The target is a leucine-rich repeat protein from Vibrio, or possibly one domain of it. The site is made mostly of loops, with acidic patches flanking a histidine and several hydrophobic and aromatic side chains.

Target sequence: MTTHTLEVNDVKFDKETGTILSYEADYRDIEIPSHFDNVEVRTIGRNAFCHNCITNIILPNTLQRLEYGALSMNFITHIVVPESVEFIGEYALYMEDAEI

The starting design is an 81-residue minibinder: GVLEKFLRMIAHMFGALLNRDVPVEEVSFLSGYSYDEALEIIKELVEEAAENDPNVSPHRARKMVETTKILVPRMKARAAQ

In silico complex, binder last:
Amino acid sequence: MTTHTLEVNDVKFDKETGTILSYEADYRDIEIPSHFDNVEVRTIGRNAFCHNCITNIILPNTLQRLEYGALSMNFITHIVVPESVEFIGEYALYMEDAEI
Amino acid sequence: GVLEKFLRMIAHMFGALLNRDVPVEEVSFLSGYSYDEALEIIKELVEEAAENDPNVSPHRARKMVETTKILVPRMKARAAQ
């Protein structure tokens, strides 16, 4: 299985704030790039990737915030949170029974 | 218990889908159904939301239901142990 690097059409992306608003594709093993269309990805928005059957996700070193529920209710067992992240909201990393 | 966790999971799913807070009380009626029946009702409600609300992505709606159908049996299996 090959990790899919997201393209701008795989998400709803707010270019003004660098925020992924929602995940719109079906890939389960994914990498979020540092930029969409030359705009840095700085925030994963509220519930943006929740309930999406994700098994693995690689976060970019440009990322600053994981908002409430950002990656919740997936099947992620291991995640590397980049040093750039300065805020992790409630339930951002919560899976079916516990936060990872 | 298991029913409370189920209802909170469903409320959270609808909250994400509709981009607003959904209190558990709005989905508490599902407690009157088996989990399989409740999941089918949820699928129908999500499909109606996607059909009637232009801000609701049909693709995201289907994916959320698919994920929830996998999560519920896992949640139940853990509670039985």

The binder meets the target mainly through helices 1 and 4. Every structure and outcome here is predicted computationally, and no binding has been measured. Each design makes substitutions in the parent sequence, meaning the best binder so far.

## Design 1: M13N+E66F

Q: Binder M13, on helix 1, rests against target H51, and E66, on helix 4, against target C53. How's binding affected by M13N+E66F?

A: Negatively, the prediction says, so the parent sequence stays. The binder cannot be placed reliably, leaving no new contacts to show which substitution is responsible.

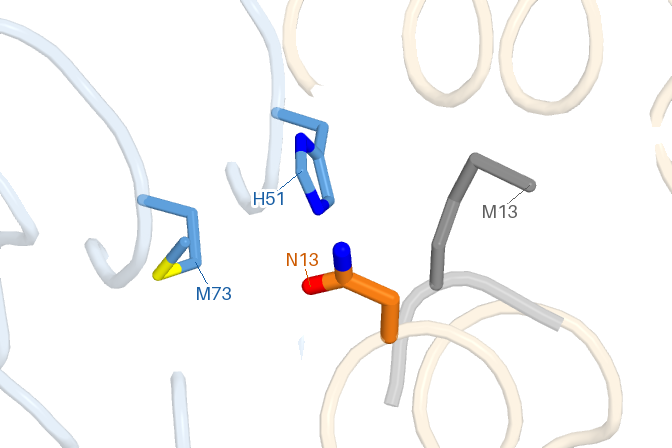
M13N near target H51 and M73, with the old side chain gray, the new one orange and target residues blue. Throughout, dashed lines are the polar contacts of just the one model drawn; some don't hold up in repeat predictions, and the text doesn't count them.

## Design 2: M9S+R60S

Q: On helix 1, M9 touches target M73. On helix 4, R60 touches target S22 and hydrogen-bonds to the target backbone at N47. How would you characterise the effect of M9S+R60S?

A: Very favourable: predicted binding improves greatly, and this becomes the parent sequence. S9 keeps the contact with target M73 and hydrogen-bonds to Y94, while S60 hydrogen-bonds to target H51. Binder H12 gains packing against target Y68 and S72, and M13 against target M73, although L71 leaves target F75. A compact serine at 60 may let the helices settle better, but neither substitution is tested alone.

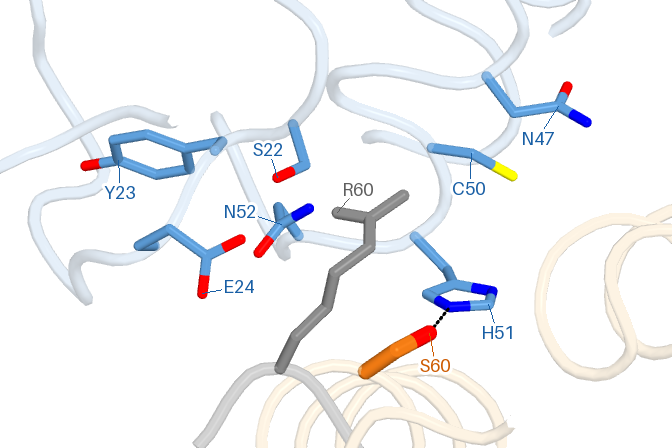
R60S with target S22, N47, H51 and their neighbours.

## Design 3: S60H+K63N

Q: S60 hydrogen-bonds to target H51. One turn along, K63 forms a salt bridge with target D26, touches H51 and N52, and sits near the target's like-charged R28. Is S60H+K63N expected to enhance or reduce affinity?

A: It is expected to reduce it sharply, and is dropped. H60 bonds to the target backbone at C50, and N63 to target N52 and the A25 backbone. Binder T67 loses its bond to target H51. The new hydrogen bonds probably fail to repay these losses, including the salt bridge.

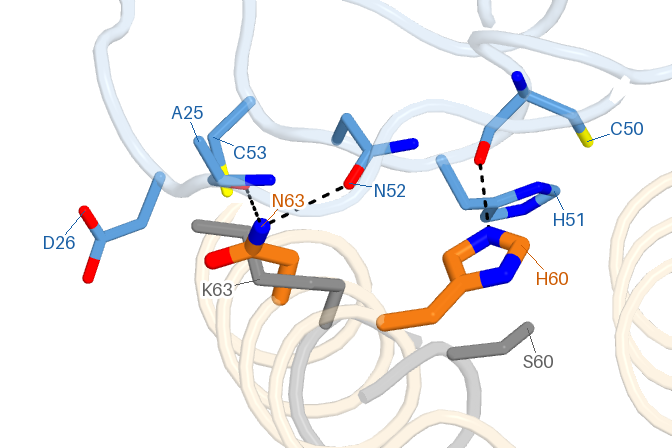
S60H+K63N among target A25, D26, C50, H51 and N52.

## Design 4: L71K+R74A

Q: On helix 4, L71 lies against target M73 and E96, and R74 against target F75. How does L71K+R74A compare with the parent sequence in affinity?

A: It is predicted to fall far short, with no dependable bound arrangement. Putting a charge beside target M73 could be costly, as could shortening the side chain that covers F75.

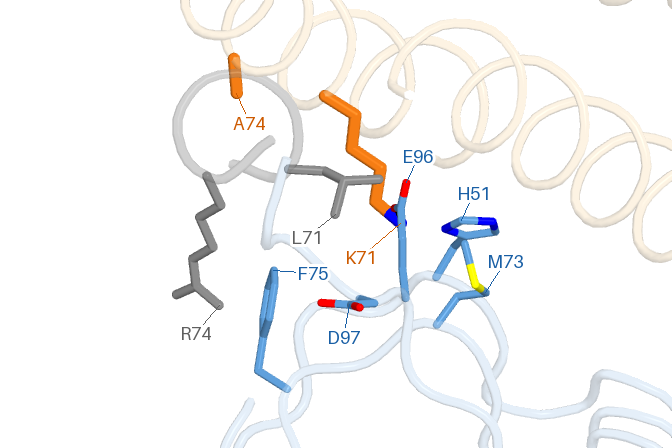
L71K+R74A beside target M73, F75 and E96.

## Design 5: L17E+I70T

Q: L17, on helix 1, grazes target H51, while I70, on helix 4, sits on target F75. Would L17E+I70T bind better or worse than the parent sequence?

A: Much worse, by prediction, and its position on the target is uncertain. Both substitutions make hydrophobic positions polar, which may weaken packing at the interface or within the binder.

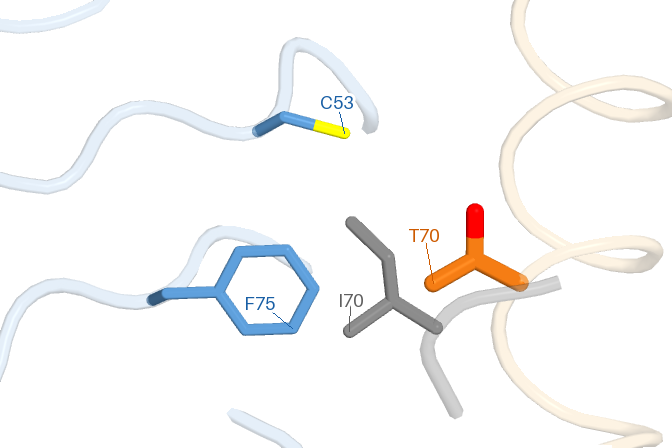
I70T next to target C53 and F75.

## Design 6: K5F+I70V

Q: K5, on helix 1, contacts target E96, and I70 contacts target F75. How's binding affected by K5F+I70V?

A: It isn't, really, in the model, so the parent sequence stays. F5 spreads over target Y94, M95 and E96, and V70 still reaches target F75. Binder R74 replaces L71 in packing against target E96. Valine seems to preserve the hydrophobic contact, while the added aromatic packing brings no evident net gain.

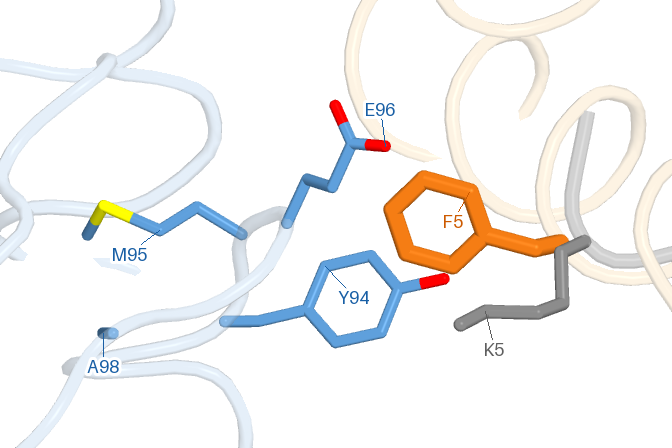
K5F beside target Y94, M95 and E96.

## Design 7: K63L+T67W

Q: K63 pairs with target D26. T67, midway along helix 4, bonds to the backbone of target H51 and nestles against H51 and F75. What is the effect of K63L+T67W?

A: Very unfavourable: predicted binding suffers badly, and no convincing complex emerges. Leucine cannot form the salt bridge, and tryptophan is probably too large for threonine's niche.

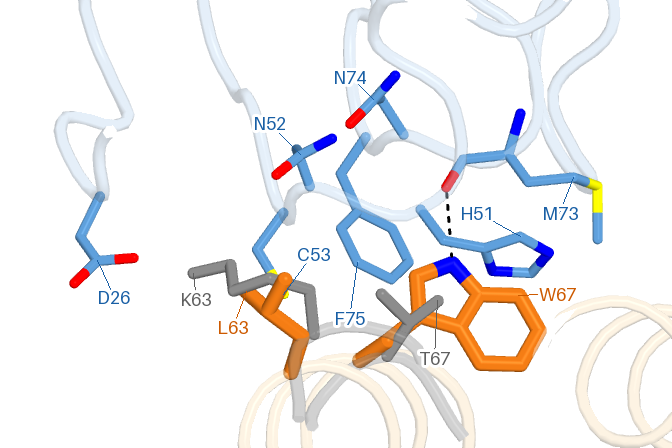
K63L+T67W with target D26, H51, N52 and F75.

## Design 8: K5N+L17H

Q: Along helix 1, K5 leans on target E96 and L17 brushes target H51. Should we expect K5N+L17H to enhance or reduce affinity?

A: A large reduction is expected, with no trustworthy placement of the binder. Position 5 has already accepted phenylalanine, so suspicion leans toward losing the leucine, though asparagine also suits helices poorly.

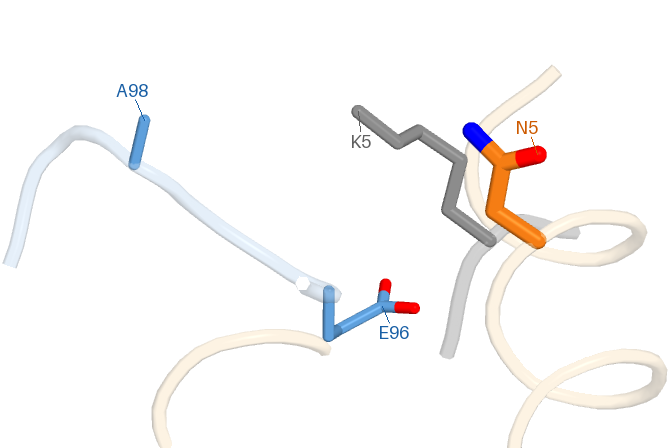
K5N near target E96 and A98.

## Design 9: A16M+L17Q

Q: A16, on helix 1, fits against target N47 and C50, while L17 only just reaches target H51. How does the affinity of A16M+L17Q compare with the parent sequence's?

A: Its computed affinity falls far short, and the bound geometry is unresolved. Methionine may crowd a space suited to alanine, and glutamine again makes position 17 polar.

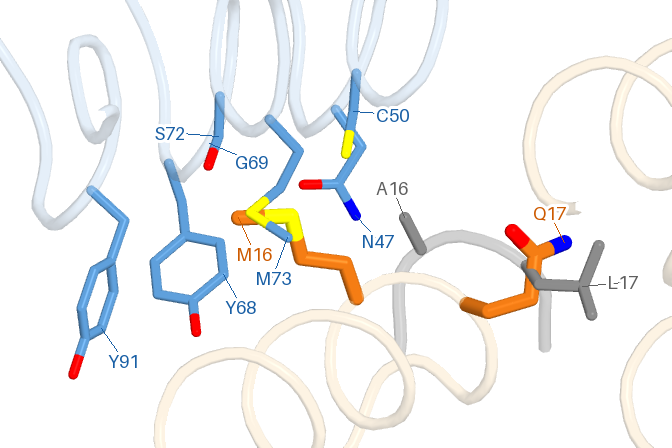
A16M+L17Q facing target N47, C50, Y68 and S72.

## Design 10: H59W+M75K

Q: On helix 4, H59 touches target E24 and bonds to the target backbone at Y23 and A25, while M75 skims target E96. Would H59W+M75K bind better or worse than the parent sequence?

A: Far worse in the prediction, which settles on no clear binding mode. Tryptophan may be unable to reproduce histidine's hydrogen bonds, and lysine could disturb packing around position 75.

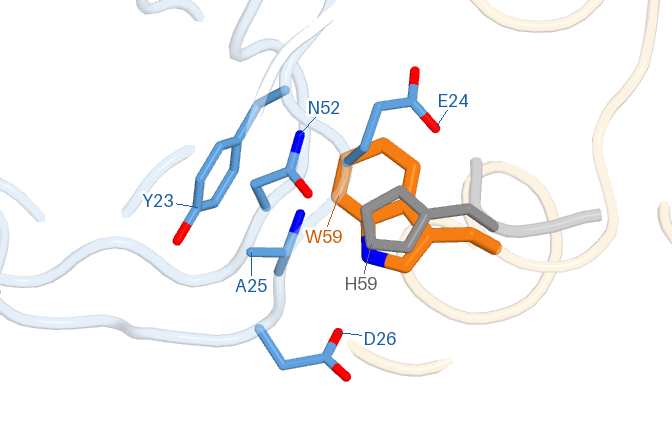
H59W laid onto the parent sequence's pose, near target Y23, E24 and A25.

## Design 11: S9M+E48R

Q: S9 touches target M73 and hydrogen-bonds to Y94. E48, on helix 3, has no lasting contact with the target. How's binding affected by S9M+E48R?

A: Positively, as modelled, and both substitutions enter the parent sequence. The restored M9 packs against target M73, Y94 and E96, while R48 stays off the interface. Binder H12 gains contact with target Y94, R74 with target E96, and E66 forms a salt bridge with target R28. Binder S60 and K63 loosen their hold on target H51. Methionine's broader packing is a plausible cause, though R48 could help indirectly by making the binder less negative against an acidic target.

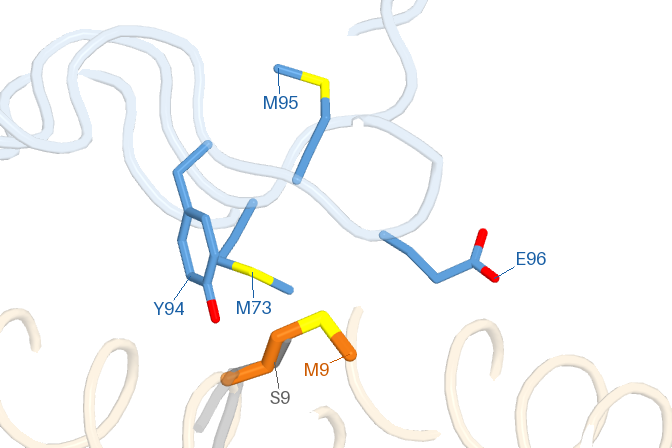
S9M among target M73, Y94, M95 and E96.

## Design 12: S60P+L71S

Q: S60 now makes only glancing contact with target H51, and L71 rests on target E96. How would you describe the effect of S60P+L71S?

A: Strongly unfavourable for predicted binding, with no reliable docking. Proline lacks a backbone amide hydrogen and may distort helix 4, while serine gives up leucine's nonpolar bulk.

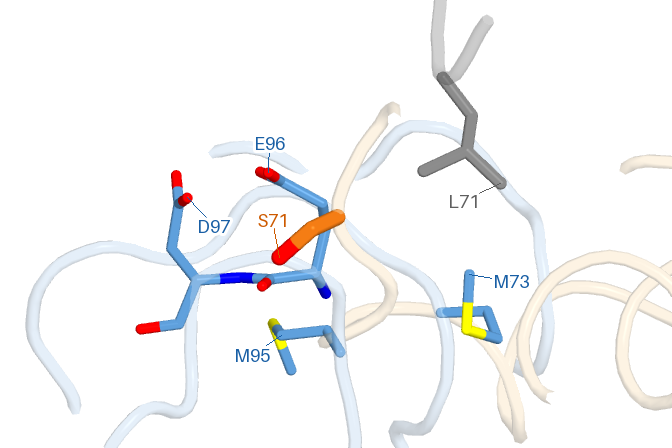
L71S superimposed on the parent sequence's pose, near target M73 and E96.

## Design 13: H12K+E66A

Q: H12, on helix 1, sits among target Y68, Y91 and Y94 and hydrogen-bonds to S72. E66 pairs with target R28 and touches C53. Is H12K+E66A expected to raise or lower affinity?

A: It is expected to lower it greatly, and the complex is poorly defined. A flexible lysine probably cannot mimic a flat ring among tyrosines, and alanine forfeits the salt bridge.

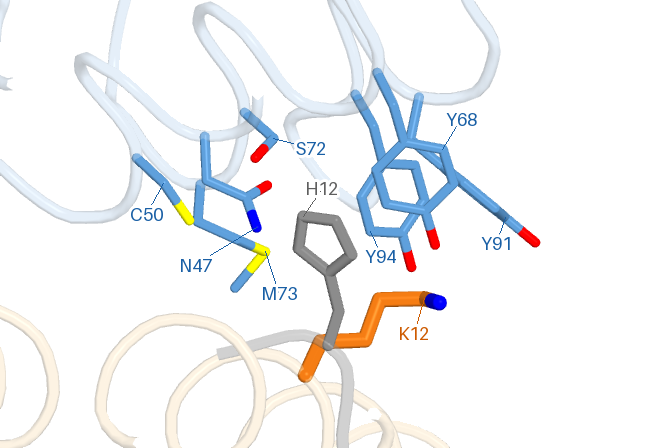
H12K with target Y68, S72, Y91 and Y94.

## Design 14: S60R+M64I

Q: S60 lightly touches target H51, and M64, a turn along helix 4, presses against it. How does S60R+M64I measure up to the parent sequence?

A: It falls far short in predicted affinity. R60 bonds to the target backbone at C50, and I64 still meets target H51. Binder T67 gains contacts and H12 reaches target M73, but M9 and H12 lose target Y94, and M13 loses target M73. Arginine's bulk or isoleucine's branching may shift the binder at helix 1's expense.

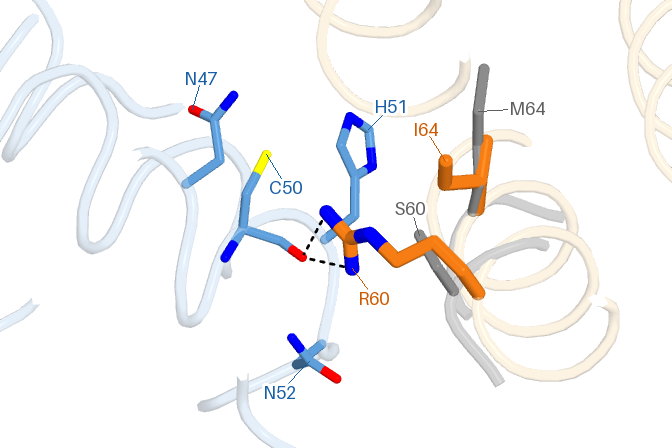
S60R+M64I beside target N47, C50, H51 and N52.

## Design 15: M13K+S57G

Q: M13 spans target H51 and M73, while S57, in a loop, brushes target E24. Would M13K+S57G bind better or worse than the parent sequence?

A: Much worse, according to the model, which cannot seat the binder with any certainty. Lysine may bury a charge where methionine fits, and glycine could loosen the loop before helix 4.

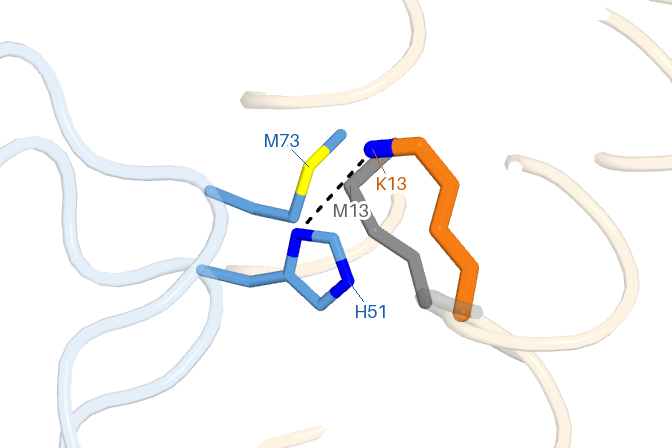
M13K next to target H51 and M73.

## Design 16: M64L+K69E

Q: M64 lies against target H51, and K69, also on helix 4, makes no consistent target contact. How's binding affected by M64L+K69E?

A: Hardly at all, by prediction, and neither substitution is kept. L64 maintains the packing, and E69 finds no steady target partner. Binder H59 trades its bond with target D26 for bonds with Y23 and N52, while binder E66 loses its salt bridge and T67 its hydrogen bond. Leucine appears to be a fair hydrophobic stand-in.

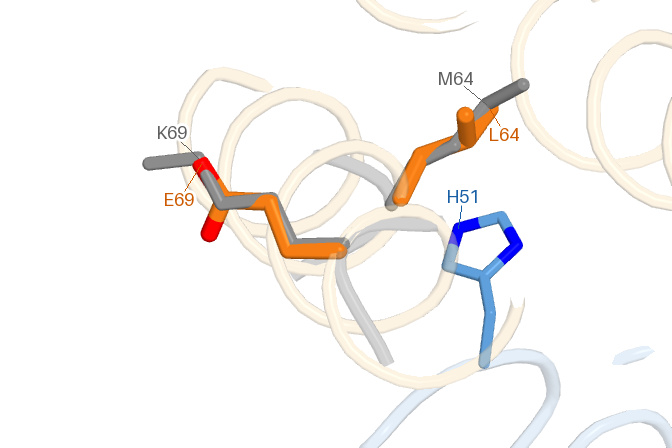
M64L+K69E with target H51.

## Design 17: H59V+M64H

Q: H59 touches target E24 and hydrogen-bonds to D26 and the A25 backbone, while M64 covers target H51. What effect does H59V+M64H have on binding?

A: A very unfavourable one is predicted, with no credible bound structure. Valine's side chain cannot hydrogen-bond, and histidine may be too polar for a position that accepts methionine or leucine.

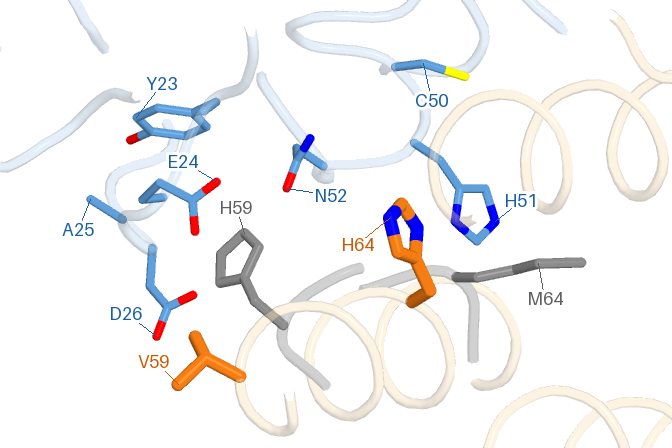
H59V+M64H among target E24, A25, D26 and H51.

## Design 18: A16K+E66I

Q: A16 tucks against target N47 and C50, and E66 contacts target R28 and C53. Is A16K+E66I expected to strengthen or weaken binding?

A: It is expected to weaken it severely, and the binder's orientation is left in doubt. Lysine may overfill alanine's space, and isoleucine cannot pair with the charge on target R28.

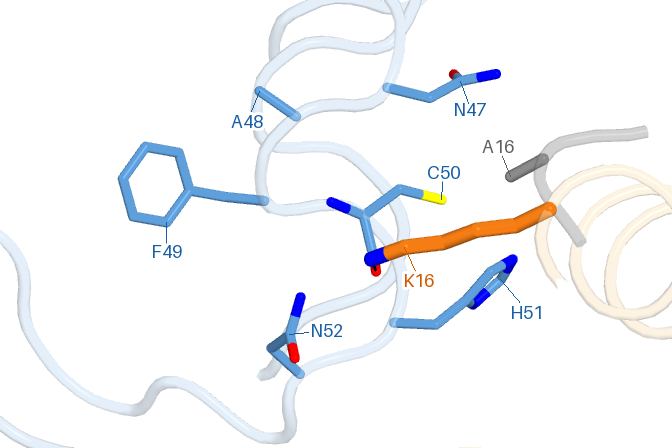
A16K near target N47, C50 and H51.

## Design 19: S57H+R78Y

Q: S57 grazes target E24. R78, late in helix 4, forms salt bridges with target E96 and D97 and bonds to the E96 backbone. How does S57H+R78Y compare with the parent sequence?

A: Its modelled affinity falls far short. H57 has no stable target contact, and Y78 hydrogen-bonds to target E96. Binder K63 gains packing against target D26, but R74 loses its packing against target E96. The likeliest cost is replacing a positive charge at an acidic patch with a neutral ring.

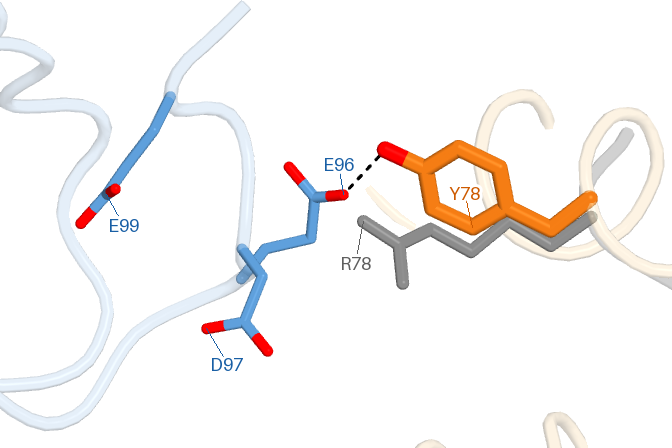
R78Y beside target E96, D97 and E99.

## What this target wants

The best design overall is design 11: GVLEKFLRMIAHMFGALLNRDVPVEEVSFLSGYSYDEALEIIKELVERAAENDPNVSPHSARKMVETTKILVPRMKARAAQ

It is predicted to bind far better than the start, yet differs only by E48R+R60S, since position 9 returns to methionine.

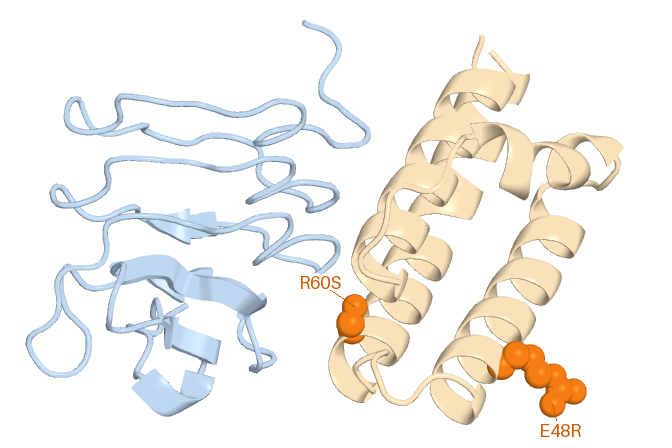
The final complex, with the target pale blue, the binder pale orange and the E48R+R60S side chains as orange spheres.

Because substitutions come in pairs, preferences at single positions are inferences. On binder helix 1, the predictions favor methionines at 9 and 13 around target M73, histidine at 12 among the target's tyrosines, a small residue at 16 and a hydrophobic one at 17.

On helix 4, they favor hydrogen-bonding H59, compact S60 and T67, and methionine or leucine at 64 against target H51. Isoleucine or valine at 70 suits target F75, with binder L71 alongside. Charges complement the edges of the site: binder R62 and K63 meet target D26, binder R74 and R78 meet the target's E96 and D97 patch, and binder D21 and E66 meet target R46 and R28, respectively, though that last pairing seems dispensable.

The predictions argue against bulky side chains at binder positions 16, 60 and 67, proline at 60, polar replacements at 13, 17, 64, 70 and 71, and removing the positive charges at 63 and 78.